Mutations in a minibinder against a bacterial serine hydrolase family protein

The starting design was a 64-residue, three-helix minibinder that sat across helices and loops of a bacterial serine hydrolase family protein. All structures and binding outcomes described here were inferred by computation, and none was observed experimentally.

Target sequence: MRSTDATLLIVPGWQGSGPDHWQSRWERSLSSARRVEQANWDRPDREDWPRRLAAAVAAADKPVVVVAHSLGVPTLLHAAPLLPVGKVRGAFLVAPPDLDVAELDPMVANFGPMPTAPLPFPSVLVASRTDPYCSYARAEGFALDWGSALVDAGDAGHINADAGYGPWPEGSMRLLGLLQSLK

Starting design: MTFDERIVRILARLKAGMRRFPNSGRLKDMYEQHLKELYENITDEEKSLVLDGYEAVLAKYEAR

Folding the sequences together gives this model.
Amino acid sequence: MRSTDATLLIVPGWQGSGPDHWQSRWERSLSSARRVEQANWDRPDREDWPRRLAAAVAAADKPVVVVAHSLGVPTLLHAAPLLPVGKVRGAFLVAPPDLDVAELDPMVANFGPMPTAPLPFPSVLVASRTDPYCSYARAEGFALDWGSALVDAGDAGHINADAGYGPWPEGSMRLLGLLQSLK
Amino acid sequence: MTFDERIVRILARLKAGMRRFPNSGRLKDMYEQHLKELYENITDEEKSLVLDGYEAVLAKYEAR
């Protein structure tokens, strides 16, 4: 599969993804990329965010590949039961937060617990060894739960613009690798 | 060699080549050839996606 064969649905986390974020660069560079619309990027909502993701999937005119970062990952996991069967062909999941820790920011606290059901489509999970919001061991557990192929990003922080992840050659090549594996 | 191992090797060679030969047009052409070999029917926008990352990394090295 090439990127033009799918709708690449970009799913940011809390506060969205600013113009220098790799998701924003990918949205500008890939003609089939679309950013999901949420009512308020500063106020994540466990009911509305998954529902709006599912609606965007249903409205797409092509098979969907989801590209999620941070809180966008559990947004997809909560949306999974709502998705049209067979419409999502794969997912590229980056730096999920650990929603099962004792102290969460109140703005994300209602997204817990992290869903553990397997995803019904192939996925890649890119995890950082130095993510302040999720240990690598927890990310390994998520990959097993969801059936994701785990990619070790090394010491990559939260894989956001502040960690230096605007330009992301490895991430781009990993996305193209996922797409190539999809029929 | 696995697909993942090929990616890691190509990225390591890209990084090493940029350190030794900044602004090499031949280095860029070599990585376009690697992309064509790695990805069947890779599109121009997909090559540009990867090479946007390449040029941004190169610009950081030149600024040092």

The binder's first helix lay against the target's Glu170 to Gly177 stretch, using Phe3, Ile7, Ile10 and Leu11, while its Asp4 formed a salt bridge with target Arg174. Binder Tyr39 rested on target Met173 and Leu176. In the third helix, Glu45 and Glu46 hydrogen-bonded to the target's Ser3, and Leu49 nestled among its Trp26, Ser29, Leu30 and Ser172. Each mutant was built on and compared with the template, meaning the best design up to that point.

Binding-wise, the E40D, L49D mutant was predicted to be severely impaired. It had no reliable docked pose, so its contacts could not be read. The likelier cause was the charge replacing Leu49 against the target's Trp26 and Leu30, since burying a carboxylate is costly. The mutation at Glu40, whose backbone had bonded to target Gln180, may also have contributed.

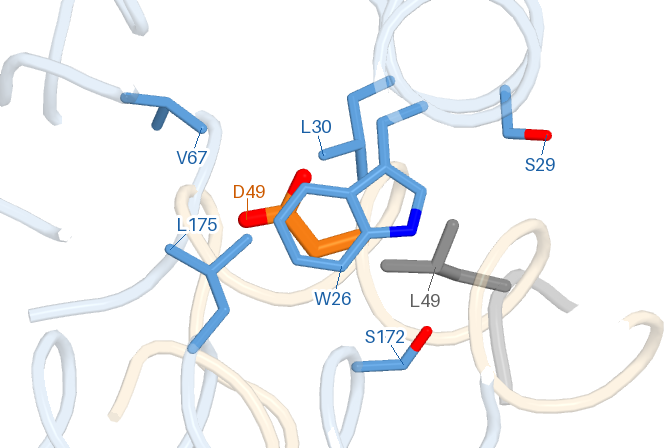
L49D overlaid on the template's pose near target Trp26, Ser29, Leu30 and Ser172, with the old side chain gray, the new one orange and target residues blue. Throughout, dashed lines are the polar contacts of just the one model drawn; some don't hold up in repeat predictions, and the text doesn't count them.

The N41Q, A56R mutant was computed to bind less strongly than the template. Gln41 gained a backbone hydrogen bond to target Arg2. Arg56 kept the alanine's contact with target Pro167 but brought a positive charge close to Arg25, which probably repelled it. The binder's Ile10 and Leu11 also came away from target Met173.

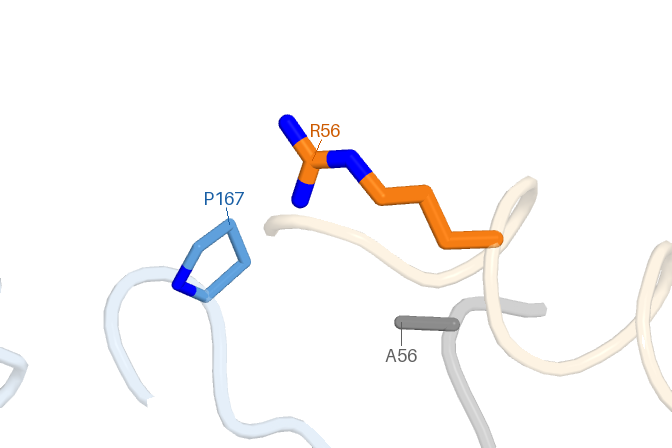
A56R beside target Pro167, with the old binder overlaid on the new pose.

The I10L, E45K mutant was predicted to bind the target far worse, and no trustworthy pose emerged. Ile10 had touched target Met173, and Glu45 had hydrogen-bonded to target Ser3 and Ser31. Lysine cannot accept hydrogen bonds as a carboxylate does, which made it a more plausible culprit than the conservative leucine.

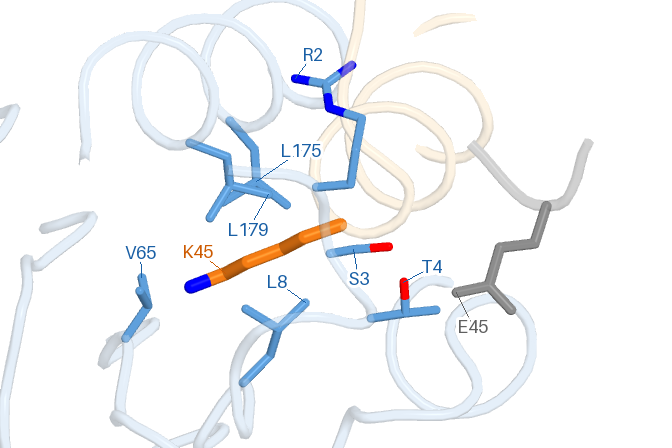
E45K overlaid on the template's pose, with target residues including Arg2, Ser3 and Thr4.

The I7D, I10K, Y39F mutant was a predicted setback. Both isoleucines had lain on target Met173, and neither charged replacement held a contact. Phe39 still covered target Met173 and Leu176 but lacked the hydroxyl that had bonded to the Met173 backbone. With the binder's Asp4 salt bridge gone too, no single loss could be blamed.

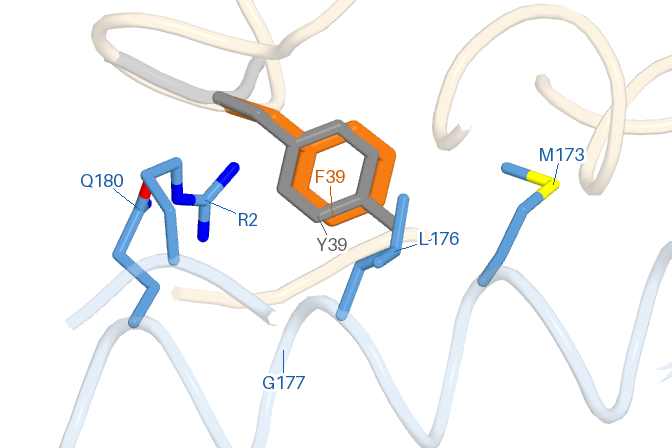
Y39F among target Arg2, Met173, Leu176, Gly177 and Gln180.

Relative to the template, S24D with N41D weakened the modelled association. Position 24 stayed off the target, and position 41 only grazed target Arg2 before and after. The backbone bonds from binder Leu38 and Glu40 to target Gln180 disappeared, as did the contact of Tyr39 with Met173, suggesting an indirect disturbance around the binder's loop.

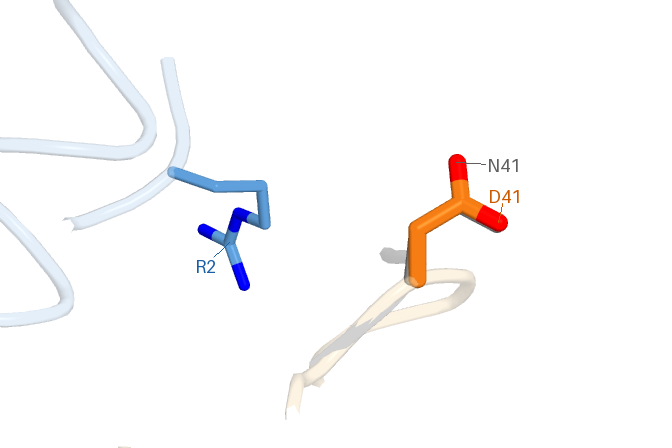
N41D near target Arg2.

The predicted grip of the I7V, L38M, V50I mutant loosened. The larger Ile50 reached target Leu176 as well as Ser172 and Met173, but the smaller Val7 no longer reached Arg174, and Met38 lacked the backbone bond to Gln180. Binder Thr43 and Glu46 also let go of target Arg2. These losses apparently outweighed the extra packing.

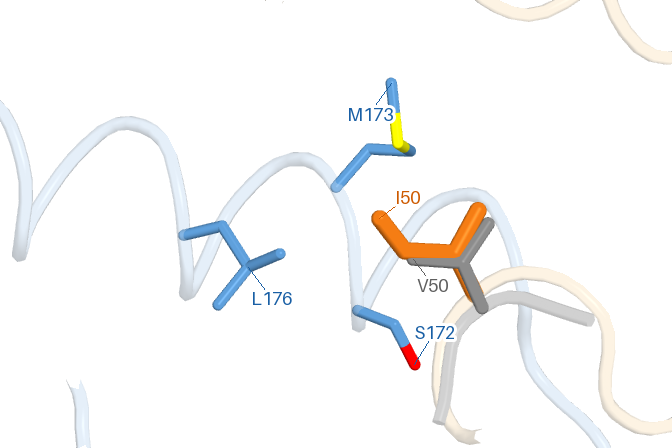
V50I against target Ser172, Met173 and Leu176.

In predicted binding, the I7D, D52S mutant was impaired. Aspartate at position 7 again gave up the isoleucine's packing on target Met173 and Arg174. Ser52 only brushed target Arg25, where Asp52 had formed a salt bridge, and the bridge from binder Asp4 to target Arg174 also broke. Either mutation could have been responsible.

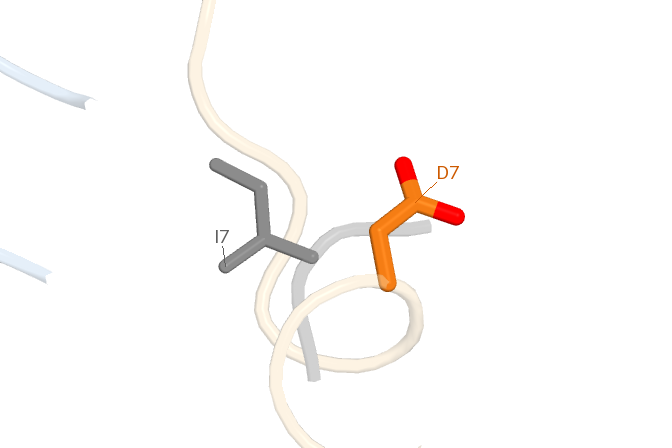
I7D with the old binder overlaid on the new pose, and no target residue near enough to be drawn.

The D4H, E40M mutant was computed to bind far more strongly and became the template. His4 made no lasting contact, so the salt bridge to target Arg174 was lost. Met40 lay on target Met173 and Leu176, a greasy surface suited to a flexible nonpolar chain, whereas Glu40 had offered only a backbone bond to Gln180.

The binder also shifted. Its Phe3 and Ile7 gave up their earlier contacts, while Arg26 in the second helix hydrogen-bonded to the backbone of target Gly164 and Pro167 and leaned on Tyr165. The gain plausibly came from this whole rearrangement, which Met40 may have stabilized and the loss of Asp4 may have permitted.

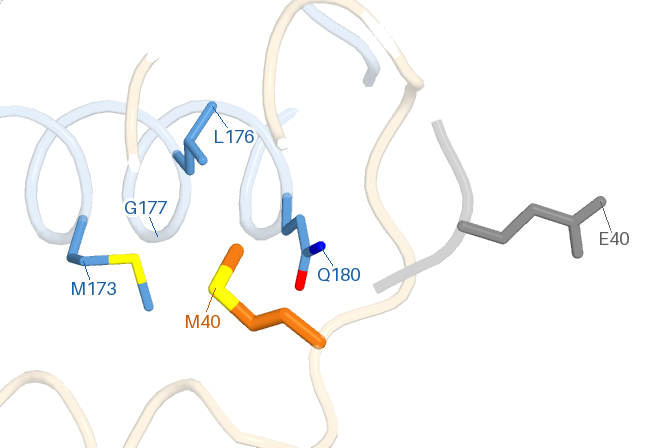
E40M with target Met173, Leu176, Gly177 and Gln180, the old binder overlaid on the new pose.

The H4D, M40E, R64Q mutant was predicted to bind much worse. Restoring both acids brought back the old first-helix contacts and removed those just gained by binder Arg26. Position 64 was off the target in either form, so the result supported the importance of positions 4 and 40 without separating them.

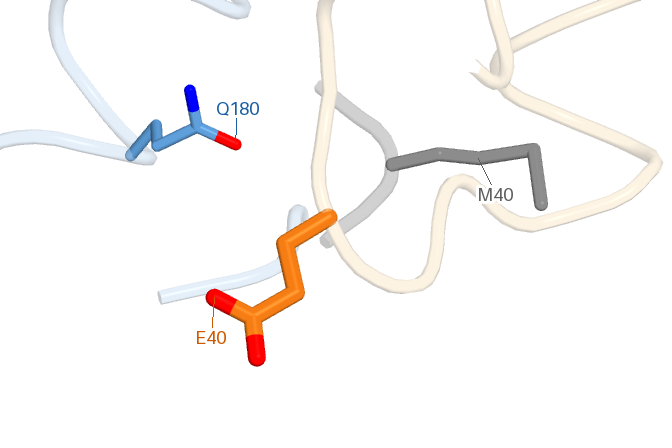
M40E beside target Gln180, with the old binder overlaid on the new pose.

The R9D, G53D mutant was a large computed setback and could not be placed reliably on the target. Arg9 had made no persistent contact, while Gly53 had sat just within reach of target Pro167 and Pro169. An aspartate there probably crowded a charge against the proline rings, although an effect of R9D on the binder's fold remained possible.

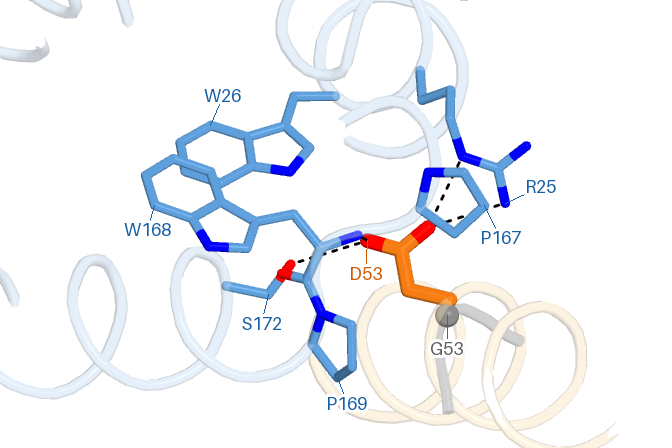
G53D facing target Arg25, Trp26, Pro167, Trp168, Pro169 and Ser172.

Together, I10T, N41D and A56E strengthened the predicted association and were carried into the template. Position 10 was by now away from the target. Asp41 kept a backbone bond to target Gln180 and traded another, to Arg2, for a salt bridge. Glu56 stayed on target Pro167 and paired with Arg25.

The two acids thus met complementary charges, the likely source of the gain and consistent with the earlier setback involving Arg56. N41D had also appeared in a weaker mutant, but in the old pose, where it formed no such bridge.

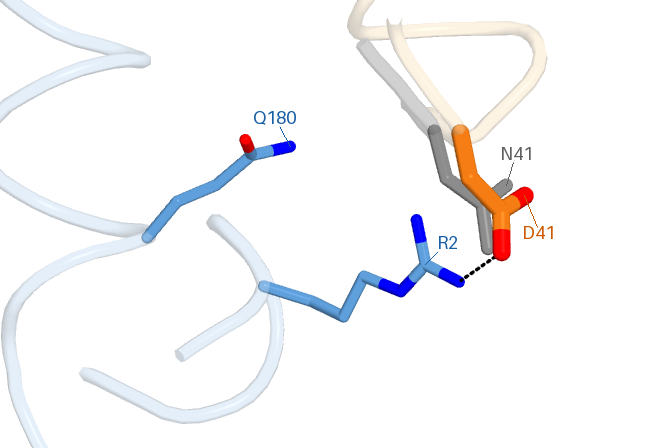
N41D with target Arg2 and Gln180.

The modelled grip of the R26M, M40I, E46K mutant loosened drastically, leaving no dependable pose. Methionine could reproduce neither the hydrogen bonds of Arg26 to the target backbone nor its salt bridge with target Glu170. Lys46 replaced an acid bonded to target Ser3, and the branched Ile40 may have fitted Met173 and Leu176 poorly. Their separate costs were unresolved.

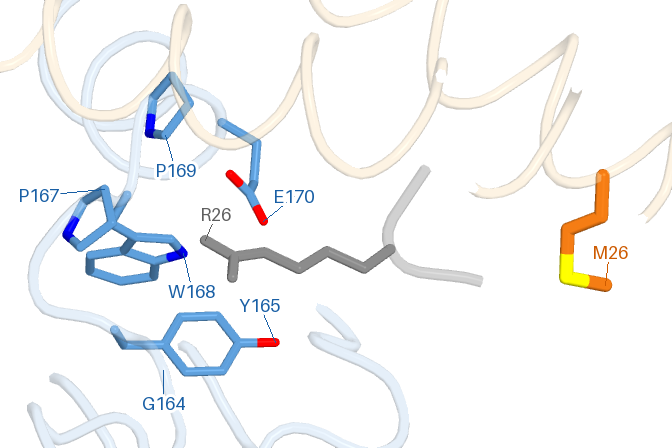
R26M overlaid on the template's pose, beside target Gly164, Tyr165, Pro167 and Glu170.

Binding-wise, the I42L, D52T mutant was predicted to be improved, and it became the template. Leu42 rested on target Leu176 just as isoleucine had. Asp52 no longer held a contact in this pose, and Thr52 made none either. The contacts did not explain the gain.

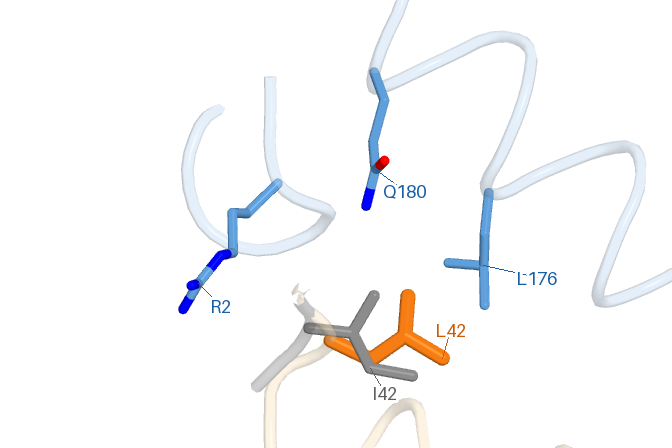
I42L near target Arg2, Leu176 and Gln180.

The E37F, G53M, Y54I mutant was computed to bind less strongly than the template. Phe37 and Ile54 kept their predecessors' contacts with target Met173 and Pro169, respectively. Met53 spread over target Arg25, Trp26 and Pro167 through Pro169, but binder Met40 lost Met173. As with aspartate, a side chain at position 53 may have hindered close seating, though neither mutant isolated that effect.

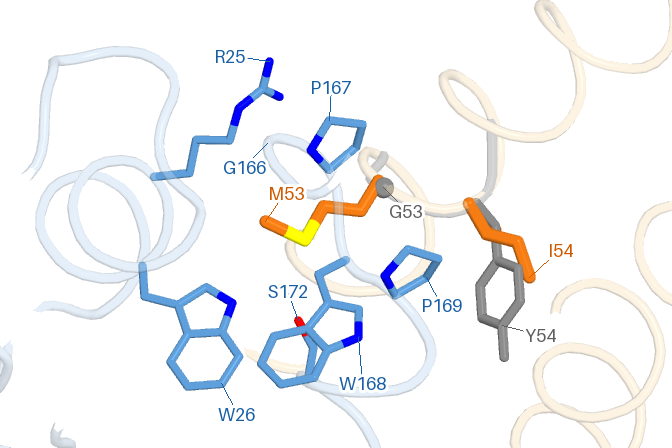
G53M and Y54I with target residues including Arg25, Trp26, Pro167, Trp168 and Pro169.

The E45K, Y54F mutant was predicted to bind far worse and yielded no credible pose. Glu45 had lain on target Leu30 and hydrogen-bonded to Ser31. Phenylalanine retained a ring like the one Tyr54 had set against target Pro169, so suspicion fell on the lysine, now common to two mutants that lost their pose.

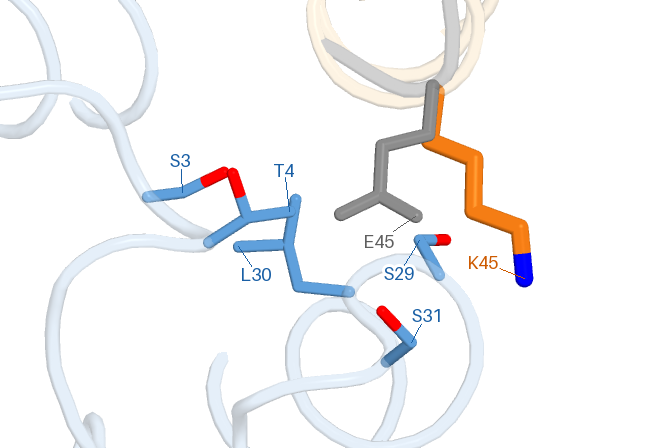
E45K among target Ser3, Thr4, Ser29, Leu30 and Ser31.

The best design overall carried D4H, I10T, E40M, N41D, I42L, D52T and A56E. It had a confidently modelled interface and was predicted to bind far better than the starting design.

Final design: MTFHERIVRTLARLKAGMRRFPNSGRLKDMYEQHLKELYMDLTDEEKSLVLTGYEEVLAKYEAR

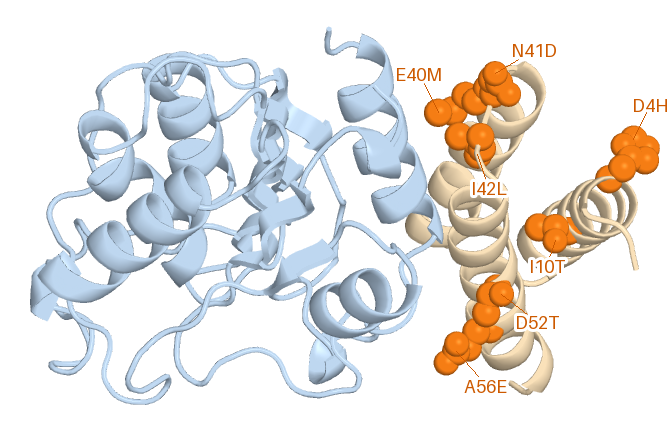
The final complex, with the target pale blue, the binder pale orange and side chains that differ from the start as orange spheres.

The predictions favored an interface carried by the binder's second and third helices and the loop between them. At its center, the target's Met173 and Leu176 took nonpolar side chains from Met40, Leu42 and Val50, and its Trp26 and Leu30 took Leu49. Target Pro167 and Pro169 suited a small Gly53 flanked by Tyr54 and Val57. Around this core, the favored design placed Arg26 at the target's Gly164 and Pro167 backbone and Glu170, acids at positions 41 and 56 opposite target Arg2 and Arg25, and Glu45 and Glu46 at target Ser31 and Ser3.

The predictions disfavored acids at binder positions 40 and 49, added bulk or charge at 53, positive charge at 45, 46 or 56, and removal of Arg26. Because every mutant combined several mutations, these preferences remain inferences, best supported by the reversal at positions 4 and 40 and the repeated setback with E45K.